User: An aspartate sits beside a patch of leucines on the surface of a CENP-V/GFA domain-containing protein from Colletotrichum. That is the target, and the binder is a nanobody.

Target sequence: MSDTLACQTLINGSCLCGAVKYTIAGGYALTVLCHCNSCRKFTGSSFGANSLVDRAADLTGLVVNQNLTVHDLESKISVYTASTAESGTSLARSFCSACGSSLFVANNALPNQVAVTSGSMDNVQGGHDADNDKMWKPKLEFFCKRKATWLATEGTVQRDSM

Starting nanobody: QVQLQESGGGSVQAGGSLKLSCAASGRTSSISTMGWFRQAPGQDREFVATILIFGVTDYADSVKGRFTISRDNAKNTGYLQMNSLKPEDTAVYYCAASPGLLYYRLERFQYWGQGTQVTVSS

Backbone model:
Amino acid sequence: MSDTLACQTLINGSCLCGAVKYTIAGGYALTVLCHCNSCRKFTGSSFGANSLVDRAADLTGLVVNQNLTVHDLESKISVYTASTAESGTSLARSFCSACGSSLFVANNALPNQVAVTSGSMDNVQGGHDADNDKMWKPKLEFFCKRKATWLATEGTVQRDSM
Amino acid sequence: QVQLQESGGGSVQAGGSLKLSCAASGRTSSISTMGWFRQAPGQDREFVATILIFGVTDYADSVKGRFTISRDNAKNTGYLQMNSLKPEDTAVYYCAASPGLLYYRLERFQYWGQGTQVTVSS
């Protein structure tokens, strides 16, 4: 018969220096490439790669377990928040203050999800090493008009905005 | 808090086409995933197609290449275009919705429509 209420996949992740660690229980839904200027600056790369994780408890009574657990015992997470007054949209970008690793993005337009930077994921517990290599293959791209002309991707839904 | 209403079912000869619609009302901003499931007499309800927020789709192997799921967020409506229909596609088709992206299996969908009958005759 079908799935139970719990997924057994566990993903571990960390910043470069190891001061911030996290786990994702039950996996993530999909990985997105974002070609916007803010994601490029946040990551220091030609694009951001983010894996979307469902948050705890939805507003409509669907039972959703807390998927993301963060361990930051020395309080090294810093957050940069950017807001647009016209739309009321805000993004909170979390990074390690000790080593600079980009870790999380929370967008109030996606209240049921949090993004984890895909490159900060270390491995999948209970999986094979080859599963880690394929774990964050993107299925979706945002802001594709800004995509570098030398970059080719396949198998993604491509959007001009978010 | 979300209500779903299917339409567009009916009878068609094999090889024909139908387009199902699913109108959502209520707190529709909480919908991240819409899906279609079907149930033939004496069978379990089975997955047909899902569409996640931002347009990412998935299909059952039995309908790939013949069915297309889509959604119009401005109208809060999902669609299932069914082409090259076969007698084995005969079933009640149910629209479903979820606030999560991981929850596209039938046990994970919280909101369901009443179903619409699709009958494909030889």

How do they meet?

Reply: All structures and outcomes here are model predictions, untested by experiment. Numbering is sequential along each chain, with no antibody scheme. That aspartate, target D54, hydrogen-bonds to the backbone of the binder's CDR3 at L101 and L102. In CDR2, binder F54 and V56 lie against a largely hydrophobic patch around target L140.

User: What happens with F54H and R105A?

Reply: Binder F54 rests on target L110, L140, F142, R159 and M162, while R105 in CDR3 has no lasting contact. This design is expected to be a weaker binder than the start. It has no reliable pose. Histidine may be too polar for that patch, though either edit could be responsible.

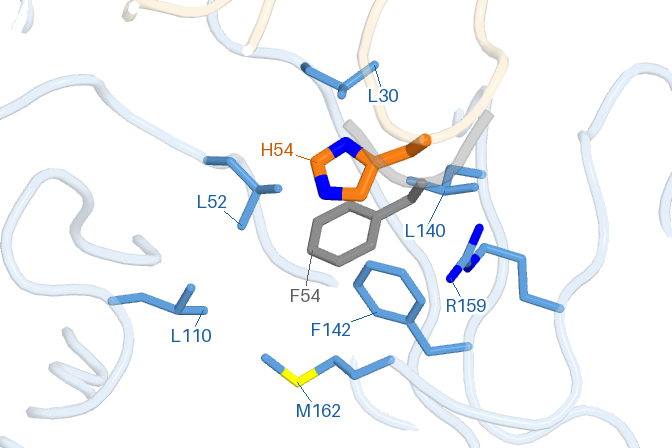
F54H near target L110, L140 and F142, with the old side chain gray, the new one orange and target residues blue. Throughout, dashed lines are the polar contacts of just the one model drawn; the text follows the consensus of the predictions, so the two can differ.

User: And S32K with F54M?

Reply: Binder S32, in CDR1, grazes target N112 and Q113, and F54 sits as before. Predicted affinity is far lower, and the model cannot place the nanobody with confidence. Methionine may be a poor substitute for a flat ring, or lysine may crowd the edge of the site.

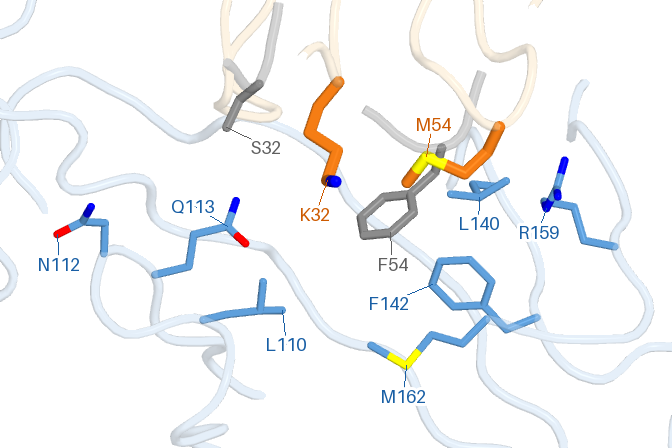
F54M and S32K with target L110, N112, Q113, L140 and F142.

User: What about G100N?

Reply: Binder G100, in CDR3, only brushes target D54 and Q113. The edit is predicted to be tolerated, with no real gain. N100 settles against target D54 and the pose moves, bringing binder F54 onto target L52 and binder P99 onto target N112. There seems to be room for a side chain, but the start remains the running best.

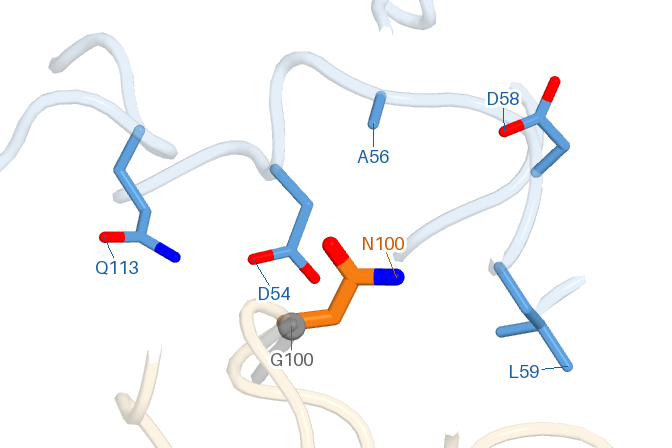
G100N beside target D54 and Q113.

User: How does Y103R with R105K fare?

Reply: Neither CDR3 residue holds a steady contact beforehand. The design is expected to be a stronger binder and becomes the running best. In a shifted pose, R103 hydrogen-bonds to the backbone of target A29, while K105 stays free. That bond may outweigh the like charge of nearby target K139, although the edits are not tested apart.

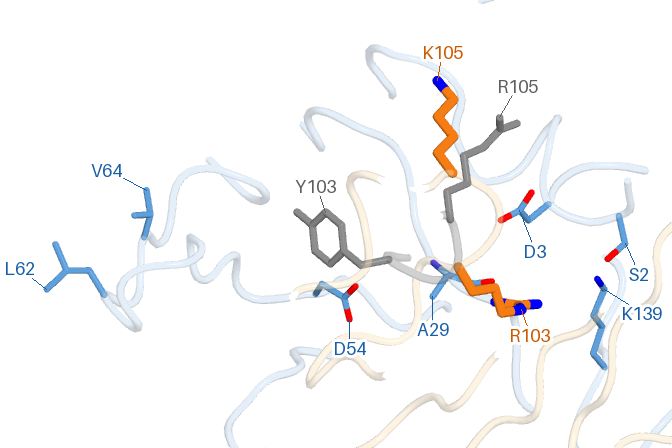
Y103R and R105K with target D3, A29 and K139.

User: What does Y104F do?

Reply: In the running best, binder Y104 in CDR3 leans on target M1 and D3. Predicted affinity is higher, so the edit is carried forward. F104 touches only target D3. Losing the hydroxyl might spare the cost of partly burying a polar group, but the contacts do not explain the gain.

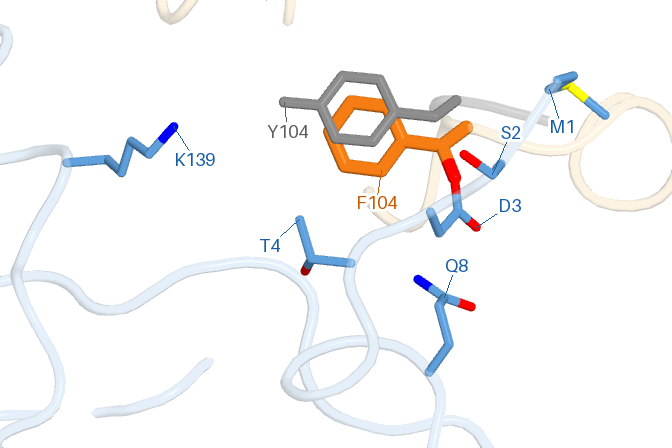
Y104F near target M1 and D3.

User: And L101V?

Reply: Binder L101 nestles against target L30, L52 and Q113, with its backbone bonded to target D54. The edit is predicted to be severely damaging. V101 keeps the bond and Q113 but loses both target leucines, even as binder F54 picks up target M162. Valine is one carbon shorter, so reach into this hydrophobic patch probably matters.

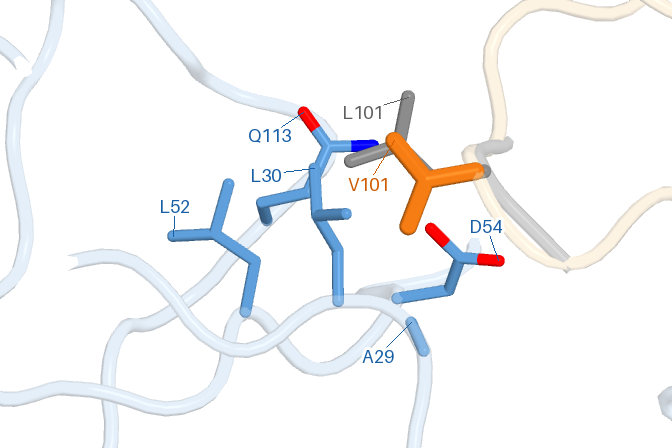
L101V with target L30, L52, D54 and Q113.

User: What comes of I53Q?

Reply: Binder I53, in CDR2, has no consistent partner. Predicted affinity is about the same, and the edit is not kept. Q53 just skims target L110 and R159, which suggests a peripheral position that can accept a polar group.

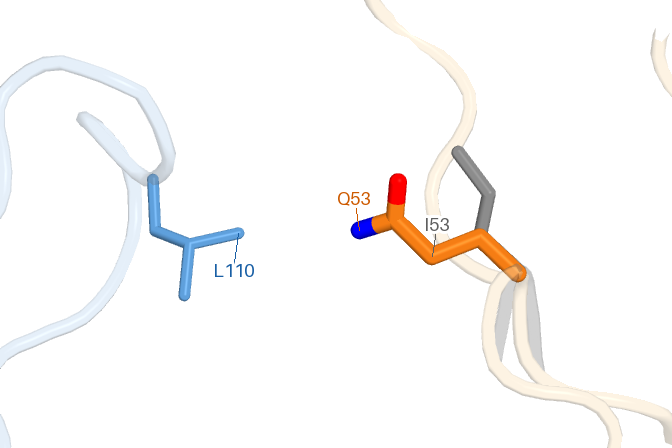
I53Q near target L110.

User: What if G100N is paired with K105Y?

Reply: Binder G100 lightly touches target D54 and Q113, and K105 has no steady contact. This design is expected to be a much weaker binder. N100 lies on target D54, while Y105 packs against target D3 and bonds to its backbone. The pose shifts, breaking a salt bridge between binder D58 and target K139 and the packing of binder L102 on target D54. The new contacts may come at the expense of better ones. G100N alone is predicted to be tolerated, but in an earlier background, so Y105 is only a suspect.

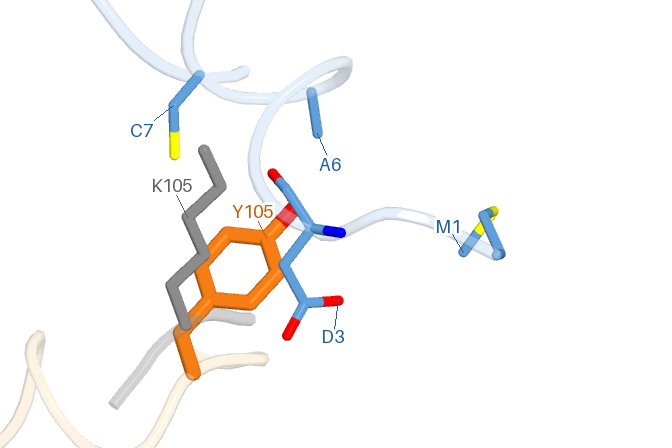
K105Y near target M1 and D3.

User: How about V56D and Q110F?

Reply: Binder V56 contacts target K139, L140 and V157, and binder Q110 in CDR3 lies on target D58 and L62. Predicted affinity falls sharply. D56 keeps only target L140, and F110 rests on target A57 and L62. Binder F54 and P99 gain contacts in the altered pose, but the salt bridge to target K139 and binder R103's bond to target A29 both go. A carboxylate probably sits poorly against hydrophobic residues, though F110 may share the blame.

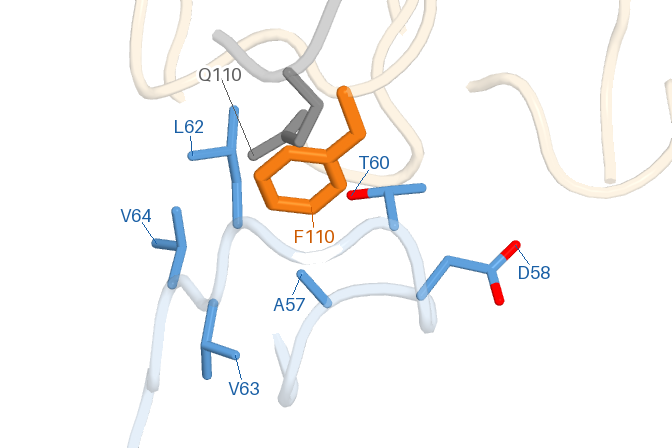
Q110F with target A57, D58 and L62.

User: What about F54Q, D58L, L101M and R108L together?

Reply: Binder F54 covers target L110, L140 and F142, and binder D58 in CDR2 pairs with target K139. Binder L101 holds target L30, L52, Q113 and D54, while R108 in CDR3 grazes target G26. The combination is predicted to be highly damaging, and no dependable pose emerges. Removing the ring and the salt bridge while altering L101 plausibly disturbs too many anchors.

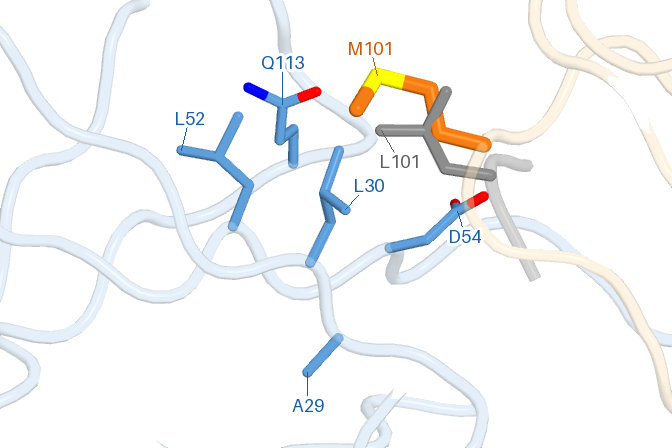
L101M with target L30, L52, D54 and Q113.

User: And P99R, F104I, K105R and L106V?

Reply: All lie in CDR3. Binder P99 makes a backbone hydrogen bond to target Q113, F104 touches target D3, and K105 and L106 have no stable partners. A much weaker binder is expected. R99 merely brushes target N112 and Q113, I104 moves to target M1, and R105 and V106 stay free, while binder L101 adds target A29. Losing proline's rigidity and its backbone bond may unsettle the loop, but no edit is isolated.

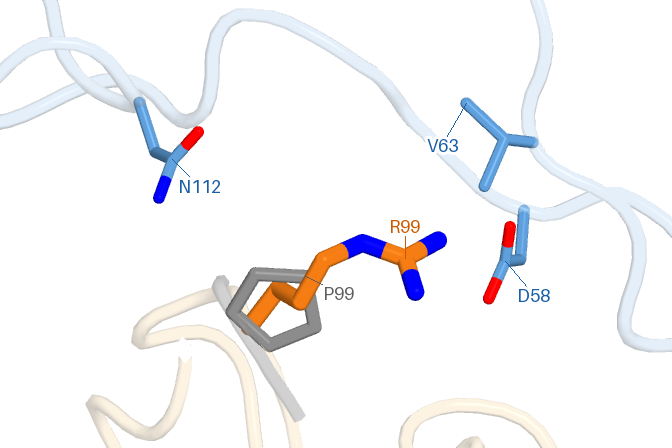
P99R with target D58, V63 and N112.

User: What do G55S and L102I do?

Reply: Binder G55, in CDR2, skims target V157. Binder L102 packs against target A29 and D54 and bonds to the latter through its backbone. Predicted affinity is much lower. S55 grazes target R159, and I102 loses the bond, leaving faint contacts with target C7, G26, G27, Y28 and D54. As the pose moves, binder P99 bonds to target N112, but binder L52 leaves target L30 and binder V56 leaves target V157. Isoleucine's branching near the backbone may distort CDR3, or serine may hinder the CDR2 turn.

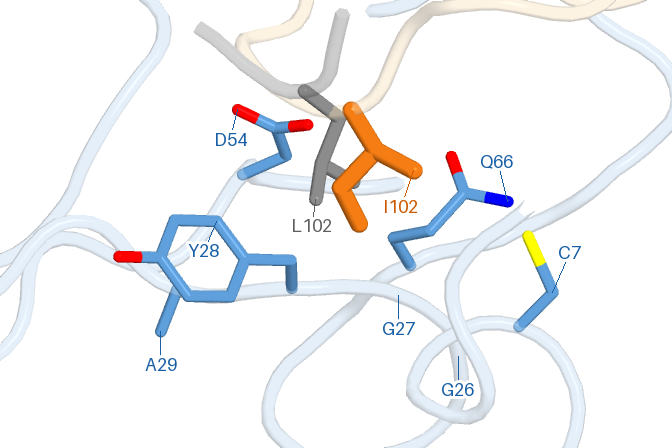
L102I with target G26, G27, Y28, A29 and D54.

User: What about L52R with R108D?

Reply: Binder L52, in CDR2, sits on target L30, and R108 just reaches target G26. The pair is predicted to be strongly damaging. R52 bonds to the backbone of target A29 but lies near the positive target K139, and D108 has no steady contact. Binder S32, F54 and L101 gain contacts in a shifted pose, yet target L110, V157 and the K139 salt bridge are released. With binder R103 already there, another positive charge may be too much.

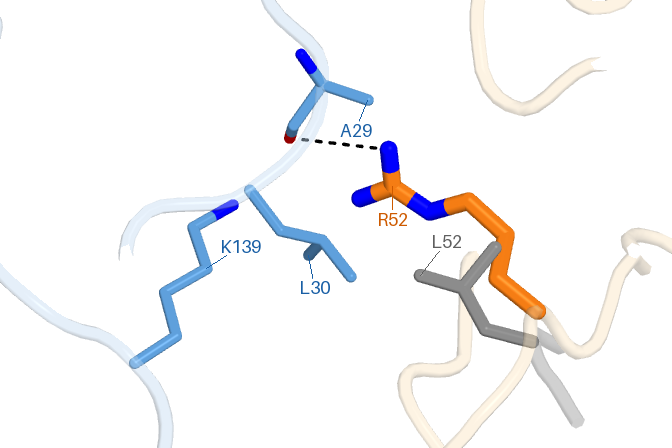
L52R with target A29, L30 and K139.

User: And L52I?

Reply: Again the old leucine rests on target L30. This edit is predicted to be tolerated, leaving the running best unchanged. I52 keeps that contact, and binder F54 adds target M162. Either aliphatic shape seems to fit.

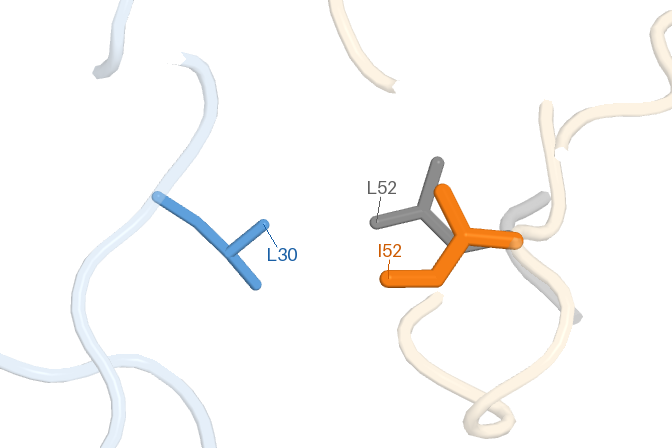
L52I beside target L30.

User: What if L52I comes with F104W, R108N and F109Y?

Reply: Binder L52 touches target L30, F104 touches target D3, R108 grazes target G26, and F109 in CDR3 has no regular partner. The set is predicted to be advantageous and becomes the running best. I52 stays on target L30, W104 brushes target A29, and N108 and Y109 make no steady contact. The pose shifts and binder F54 gains target R159. Since L52I alone changes little, the CDR3 edits probably contribute, perhaps by reshaping the loop. The contacts cannot say which.

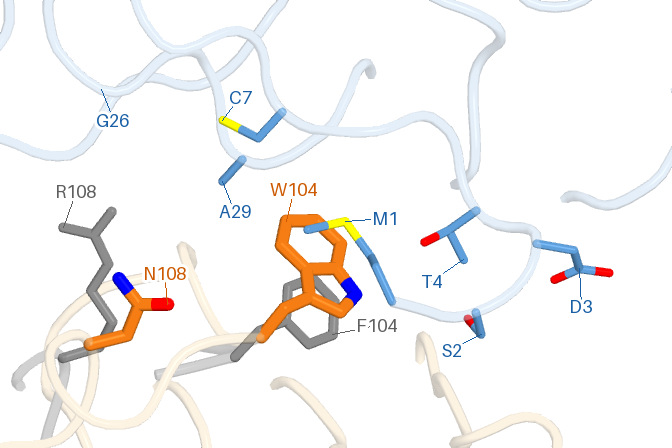
F104W and R108N with target D3, G26 and A29.

User: How do F54N, L101G, L102I and R103Y fare?

Reply: Binder F54 covers target L110, L140, F142, R159 and M162. Binder L101 lies on target L30, L52 and Q113, L102 lies on target A29 and D54, and both bond to D54. Binder R103 bonds to target A29, close to K139. The design is expected to be a far weaker binder, with no trustworthy pose. Stripping anchors from both loops likely leaves too little to hold it.

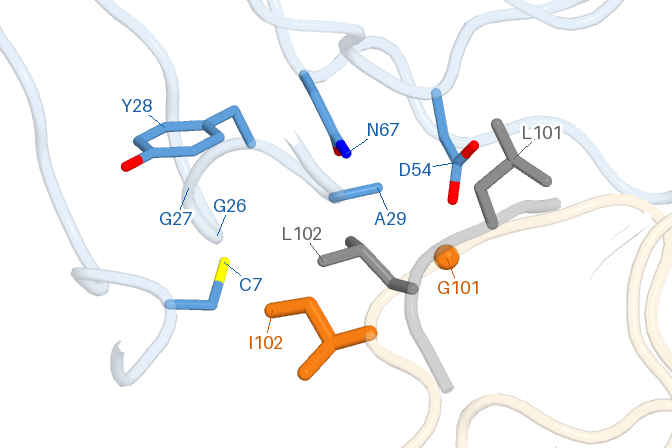
L102I and L101G, laid onto the earlier design's pose, with target G27, Y28, A29 and D54.

User: Which design is best overall?

Reply: The one carrying L52I, Y103R, Y104W, R105K, R108N and F109Y relative to the start. Its predicted affinity is far higher, and its interface is modelled with confidence.

Final nanobody: QVQLQESGGGSVQAGGSLKLSCAASGRTSSISTMGWFRQAPGQDREFVATIIIFGVTDYADSVKGRFTISRDNAKNTGYLQMNSLKPEDTAVYYCAASPGLLRWKLENYQYWGQGTQVTVSS

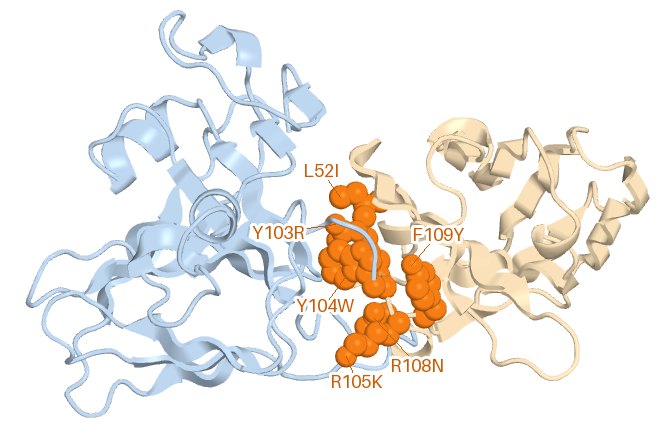
The final complex, with the target pale blue, the binder pale orange and side chains that differ from the start as orange spheres.

User: So what does this target want from a binder?

Reply: The predictions favor hydrophobic anchors in CDR2 and CDR3, supported by polar bonds. In CDR3, they favor leucine at 101, long enough to reach target L30 and L52, and leucine at 102, with both backbones bonded to target D54. Arginine at 103 can bond to target A29, and the best designs have phenylalanine or tryptophan at 104.

In CDR2, they favor phenylalanine at 54 against target L110, L140 and F142, valine at 56, leucine or isoleucine at 52, and aspartate at 58 to pair with target K139. Binder positions 53 and 100 appear more forgiving.

The clearest thing to avoid is shortening binder L101. Evidence from combined edits also argues against replacing binder F54, L102 or P99, putting charge at binder 52 or 56, and gaining peripheral contacts at the cost of the salt bridge to target K139.